User: Which surface does this minibinder cover on its target, a DUF6933 domain-containing protein from Bacteroidota?

Target: MSTPIHTSKKLEKLVKRLIVADHNYEHGMLGKWNATIFYVDRKKCWLISNARTQYNVILPDITSKDLKNIDNIFCETLYGQLLYDGIITDFDKLCNIIGNLIFLPTDNDRKTTGFQNHRIADLEWWKHEFGSLENMPFKDLTNRLNYSPIHIGESHKMSDYTDAIKEMKKLLN

Starting binder: SDALREFIKKLLKIFRKFKKEIKSNDNDPEVYKKFWDEVLEVLAEFDDGDDDDDDDDYFIEKIIHIMWRLMNRIIVRKQ

Predicted starting complex, target first:
């Protein structure tokens, strides 16, 4: 199993050597994710969002040496965030579903990247309130993002509004 | 209108309740879910009462965005 991660232009520059040509992969049950970066105290943090569910994972303080273990870092952080958000899953099953990460160029998914840009603006507003990376409660902040209402239909009627946590529960069950 | 005034009152009450609960419920991941469940319930009540306007799509999103910004102004520091 492999998990496609479509990178923003900002992130693509940082992981250029990991970018592969668009390719037919056996997509796992979670589908593709979009990833971008933001900065706290000049440290790079990744925001990774699922395109089906809009579920968010934040990887704080990712350096070039972390790239060797990025698959494990992502899976461990996703697992921890799912549990924090009240989504019960098996760690080994989740990591088998995720498999290896395949980094791809941007896919121009304007919906997912648009949500990411709004979320980053809020996260950047918060960083000056907390003062430092160590003081930022990323599991709680990510939980706040994952409960934010999203719509899944075309009508924007109340029946079309849900949240990423509800949608991730459906996808993992 | 009186309906709009009651709608705004309900939203403000939800926000005040959230402010109080976030201070007293450290590390409770359910606090944001409860906030949004209550906001969406009020939106559903208001939207169902007058449903002949094409502008409803923007109204719901505007209210959600306003409530998101209000919620984000409340900072909870972890020990």
């Amino acid at each position: 199993m492999s998990t496609p991660i479509h990178t923003s232009k900002k992130l693509e520059k940082l992981v250029k050597r990991l970018i592969v040509a668009d390719h037919n992969y056996e997509h796992g049950m979670l589908g593709k994710w979009n990833a971008t970066i933001f900065y706290v105290d000049r440290k790079k943090c990744w925001l990774i969002s699922n395109a089906r569910t809009q579920y968010n994972v934040i990887l704080p303080d990712i350096t070039s040496k972390d790239l060797k273990n990025i698959d494990n870092i992502f899976c461990e952080t996703l697992y921890g965030q799912l549990l924090y958000d009240g989504i019960i899953t098996d760690f080994d099953k989740l990591c088998n579903i995720i498999g290896n990460l395949i980094f791809l160029p941007t896919d121009n998914d304007r919906k997912t990247t648009g949500f990411q840009n709004h979320r980053i603006a809020d996260l950047e507003w918060w960083k000056h309130e907390f003062g430092s990376l160590e003081n930022m409660p990323f599991k709680d902040l990510t939980n706040r993002l994952n409960y934010s209402p999203i719509h899944i239909g075309e009508s924007h009627k109340m029946s079309d509004y849900t949240d990423a946590i509800k949608e991730m529960k459906k996808l993992l069950n | 209108s009186d309906a709009l005034r009651e709608f705004i009152k309900k939203l403000l009450k939800i926000f005040r309740k959230f402010k109080k609960e976030i201070k007293s419920n450290d590390n409770d991941p359910e606090v944001y879910k409860k906030f949004w469940d209550e906001v969406l319930e009020v939106l559903a009540e208001f939207d169902d009462g007058d449903d002949d306007d094409d502008d409803d799509d923007y109204f719901i999103e505007k209210i959600i965005h306003i409530m998101w910004r209000l919620m984000n102004r409340i900072i909870v520091r972890k020990q």

Expert: Mainly a helical patch including the target's W126, F130, R144 and Y147, plus loop residues P149, H156, M158 and Y161. Every structure and binding outcome here is computed, not measured.

User: The first mutant changes the binder's D to R at position 47 and D to K at position 54. D47 touches the target's M158; D54 has no steady partner. How does it compare?

Expert: It is predicted to outperform the start and becomes the reference, the best design so far. R47 keeps M158 and hydrogen-bonds to the target's H156 backbone, while K54 makes no lasting contact. Longer reach or reduced negative charge may help, but neither change is isolated.

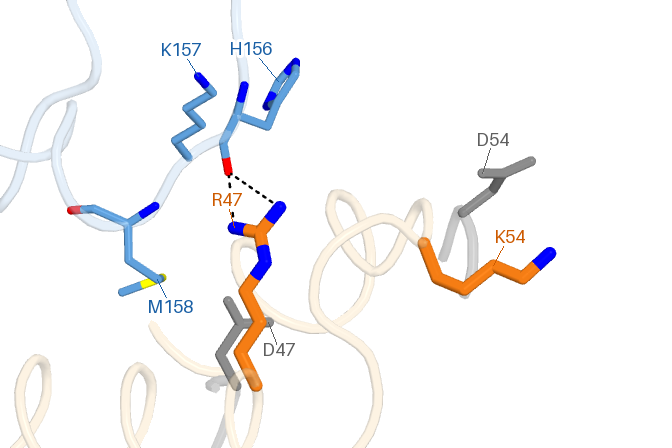
D to R at position 47 and D to K at position 54 with target H156, K157 and M158; old side chains are gray, new ones orange, target residues blue. These views use one predicted model apiece and draw its polar contacts as dashes; the description keeps to bonds found in a majority of the models.

User: Binder L43 only grazes target M158. Say whether L to N at position 43 raises binding.

Expert: It doesn't; predicted binding falls sharply. The binder shifts, N43 brushes the target's H156 and Y161, and binder L40 loses target P149. Leucine may support the binder's own helix packing, which a polar amide would unsettle.

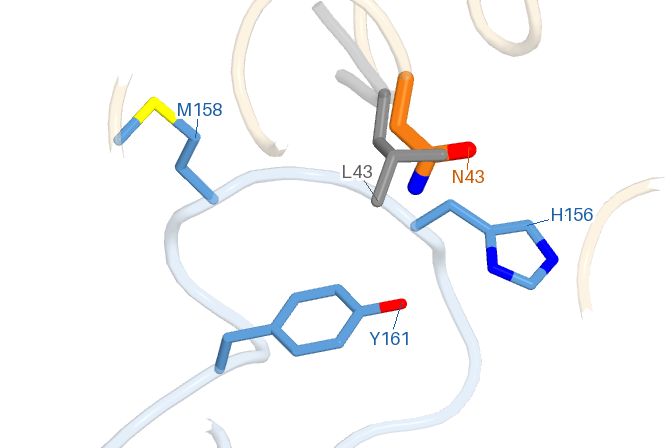
L to N at position 43 with target H156, M158 and Y161.

User: Should I expect a boost from L to N at position 43 plus N to S at position 72? Binder N72 touches target D122 and W126.

Expert: No, expect a decline, though milder than with N43 alone. In a shifted pose, N43 hydrogen-bonds to the target's H156 backbone and S72 meets target R144. Serine may partly offset the loss of leucine.

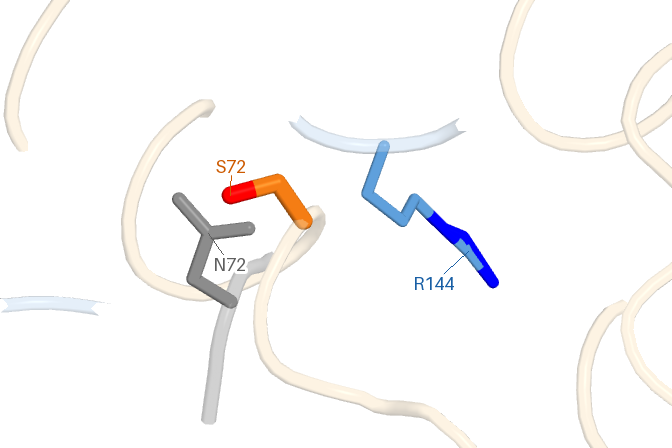
N to S at position 72 with target R144, the old binder overlaid on the new pose.

User: Classify E to L at position 61 with N to Y at position 72: enhancing, neutral or detrimental? Binder E61 hydrogen-bonds to target Y161, and N72 lies against D122 and W126.

Expert: Strongly detrimental, by prediction. No reliable bound arrangement emerges. Leucine cannot make that hydrogen bond and tyrosine may be too bulky, but either could be responsible.

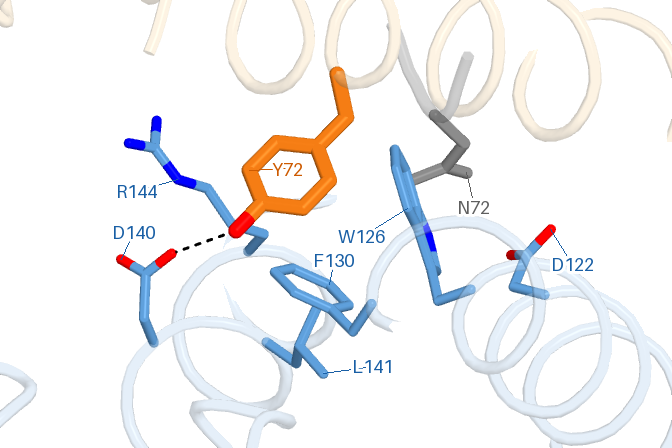
N to Y at position 72 with target D122, W126 and R144.

User: With M to K at position 71 and I to M at position 75, does the binder hold on differently? Its M71 backbone hydrogen-bonds to target R144, and I75 touches E129 and F130.

Expert: Yes, its modelled hold is far weaker, with no trustworthy placement. Lysine might be repelled by R144, or flexible methionine might fit less snugly than isoleucine.

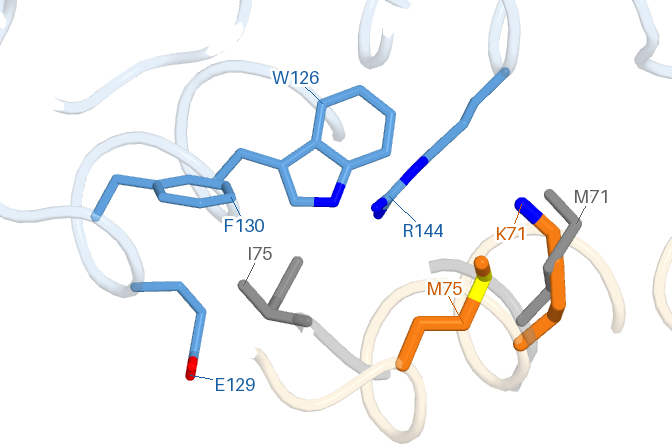
M to K at position 71 and I to M at position 75 with target E129, F130 and R144.

User: How does I to L at position 64 with R to Y at position 77 compare? Binder I64 rests on target P149 and Y161; R77 skims F130.

Expert: It falls short of the reference in predicted affinity. L64 keeps both partners, Y77 finds no steady one, and binder W36 loses target Y147 and S148. Those losses may matter, but the changes cannot be separated.

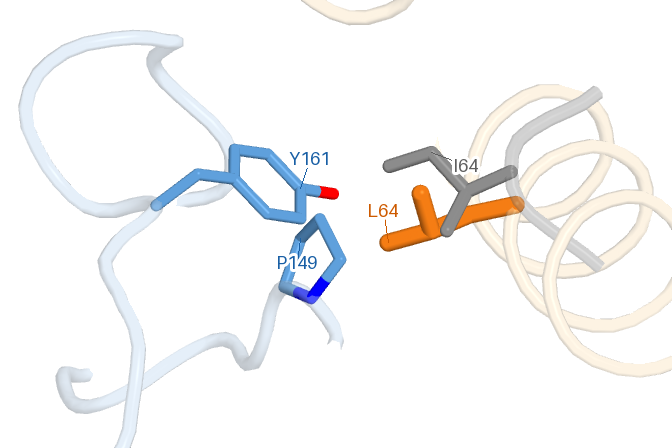
I to L at position 64 with target P149 and Y161.

User: Binder I60 sits against target M158 and Y161. Does I to A at position 60 raise binding?

Expert: It doesn't; predicted binding drops steeply, and the binder has no dependable placement. Alanine is probably too small to cover these hydrophobic side chains.

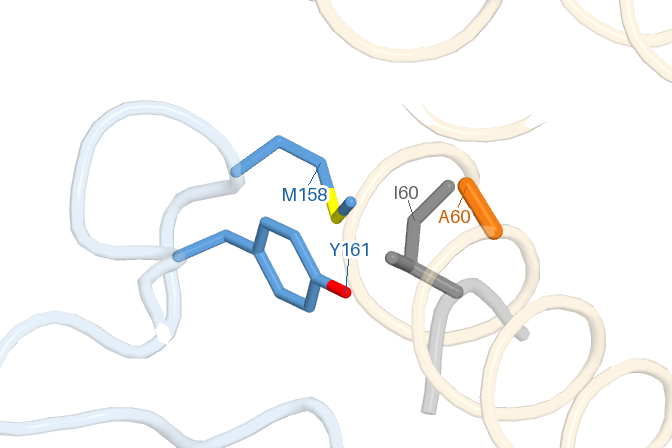
I to A at position 60 with target M158 and Y161.

User: Should D to P at position 57 with I to K at position 60 boost binding? Binder D57 touches target H156, and I60 covers M158 and Y161.

Expert: No, expect a large decline. P57 keeps H156, but K60 retains only M158, and binder R47 loses its hydrogen bond to H156. Lysine probably suits this greasy spot poorly, and proline may distort the helix.

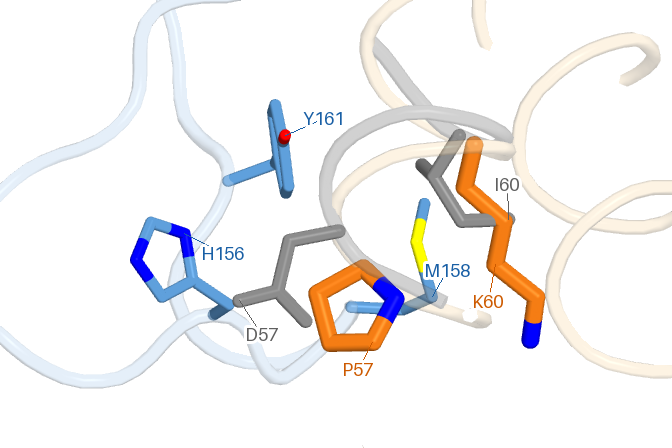
D to P at position 57 and I to K at position 60 with target H156, M158 and Y161.

User: How would you classify D to F at position 57, again replacing the aspartate against target H156?

Expert: Detrimental in the predictions. F57 reaches the target's H151, H156, K157 and M158, but the binder moves and its I60 loses target Y161. The ring seems to win contacts by displacing more useful ones.

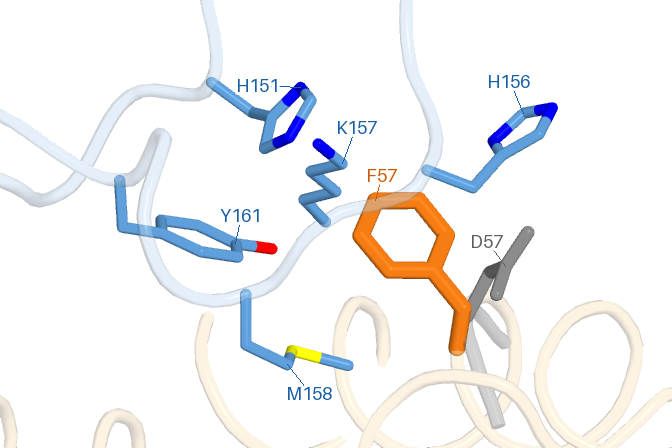
D to F at position 57 with target H151, H156, K157 and M158.

User: Do R to M at position 47 and E to Q at position 61 alter the hold? Binder R47 contacts the target's M158 and H156 backbone; E61 hydrogen-bonds to Y161.

Expert: Not really; it is predicted to be about the same, so the reference stays. M47 grazes M158, Q61 hydrogen-bonds to target H151, and binder D57 takes over bonding to Y161. The original hydrogen bonds appear replaceable.

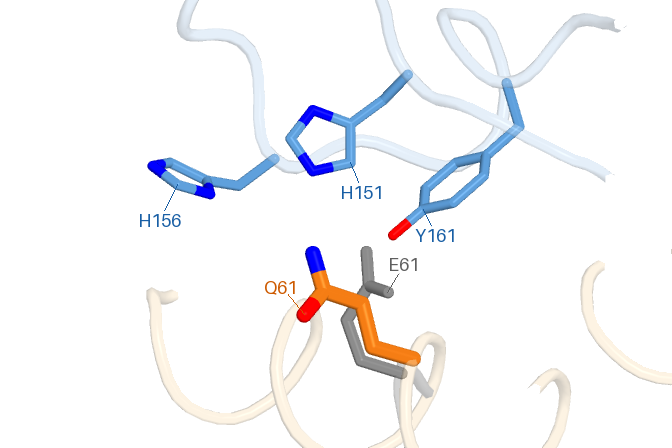
E to Q at position 61 with target H151, H156 and Y161.

User: How does Y to F at position 32 with I to L at position 64 compare? Binder Y32 hydrogen-bonds to target R144 and touches Y147; I64 meets P149 and Y161.

Expert: It beats the reference in predicted affinity, and both changes carry forward. The pose shifts: F32 touches R144, Y147 and P149, while L64 meets target H156. Shedding the hydroxyl may let the ring settle differently. L64 also appears in a weaker mutant, so its own contribution is unclear.

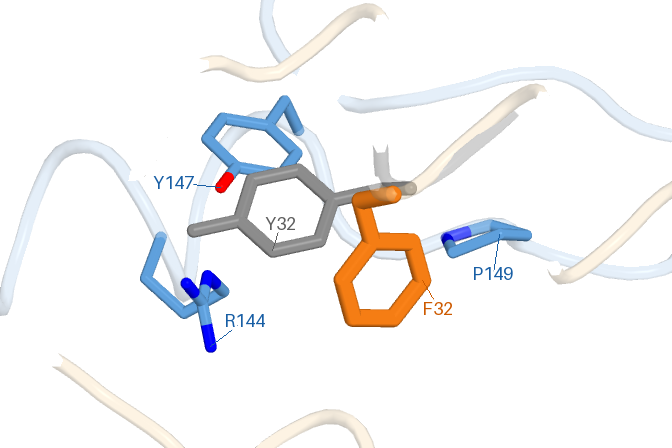
Y to F at position 32 with target R144, Y147 and P149, the old binder overlaid on the new pose.

User: Binder N72 now hydrogen-bonds to target D122, S148 and R144. Say whether N to S at position 72 alone raises binding.

Expert: It does, by prediction, giving a new reference. S72 keeps the backbone hydrogen bond to R144 and touches target W126, while binder K33 and W36 regain target Y147. A smaller side chain probably lets the helix seat better, consistent with the earlier serine and tyrosine mutants.

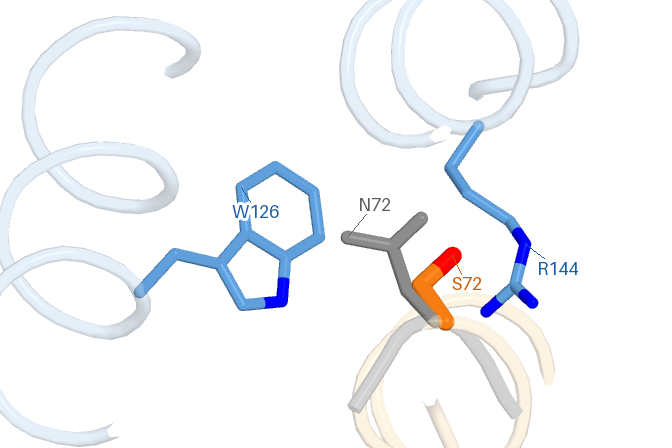
N to S at position 72 with target W126 and R144, the old binder overlaid on the new pose.

User: Binder I75 nestles against target F130, L141 and R144. Should I expect a boost from I to P at position 75?

Expert: No, expect a severe decline, with no convincing bound pose. Proline probably fills this hydrophobic spot poorly and constrains the binder's loop.

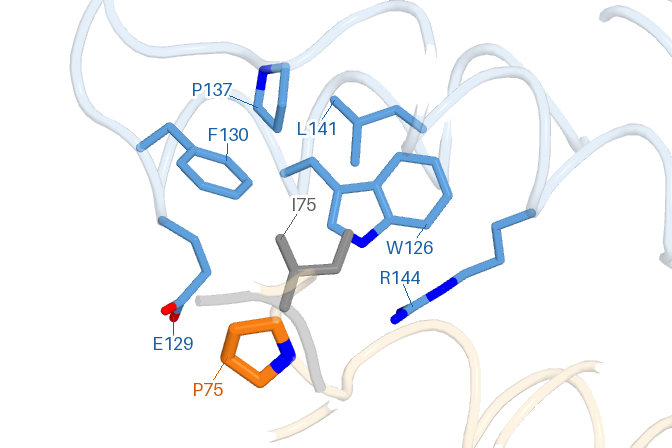
I to P at position 75 with target F130, L141 and R144.

User: Binder N27 touches target D140. Is N to D at position 27 enhancing, neutral or detrimental?

Expert: Predicted to be very detrimental. D27 forms a salt bridge with target R144 but sits near the negative D140, and binder W36 loses target P149. Repulsion plausibly outweighs the new attraction.

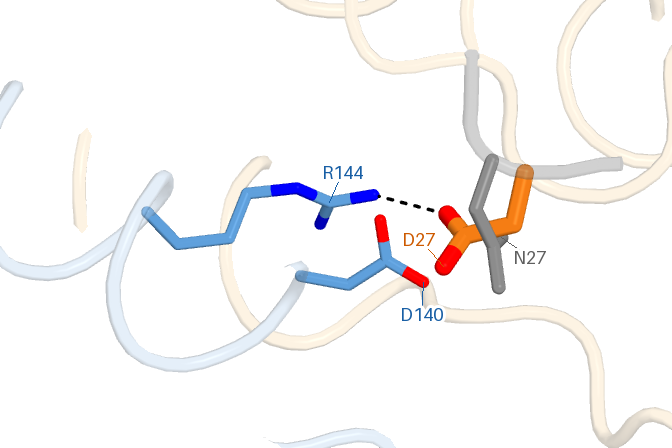
N to D at position 27 with target D140 and R144.

User: Does I to N at position 75, replacing the isoleucine on target F130, L141 and R144, change the hold?

Expert: Yes, it loses much of its predicted hold. N75 only brushes R144, and binder S72 loses target W126. Together with the proline and methionine mutants, this suggests a need for branched hydrophobic bulk.

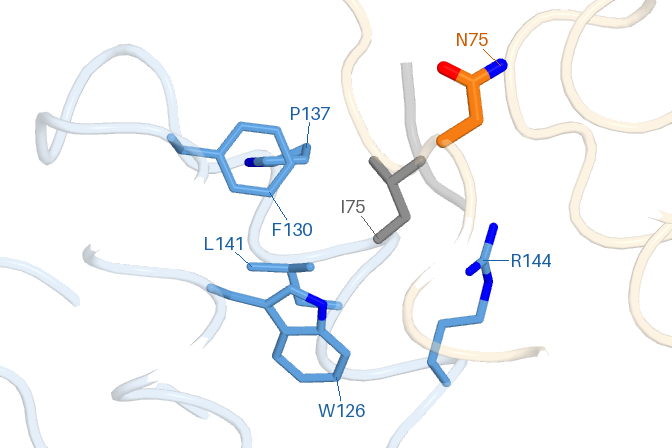
I to N at position 75 with target F130, L141 and R144.

User: Which design is best overall, and what does this target want?

Expert: The design carrying F32, R47, K54, L64 and S72, predicted to bind far better than the start: SDALREFIKKLLKIFRKFKKEIKSNDNDPEVFKKFWDEVLEVLAEFRDGDDDDKDDDYFIEKILHIMWRLMSRIIVRKQ

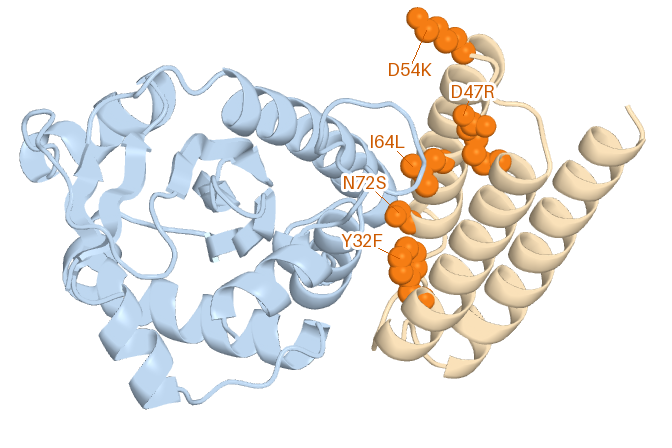
The final complex, target pale blue and binder pale orange, with side chains that differ from the start as orange spheres.

The predictions favor branched hydrophobic residues at binder position 75, against target F130 and L141, and at positions 43, 60 and 64, around target M158, Y161 and P149. They favor a small serine at 72 beside target W126, and a neutral residue at 27 near target D140.

Binder aromatics F32, W36 and W68 cover the target's R144 to P149 stretch, though neither tryptophan is varied. The binder's backbone at 71, 72 and 74 hydrogen-bonds to target R144. Positions 47 and 61 appear to allow some variation.

The modelled outcomes argue against asparagine at 43 or 75, proline at 75, alanine at 60, phenylalanine at 57 and negative charge at 27.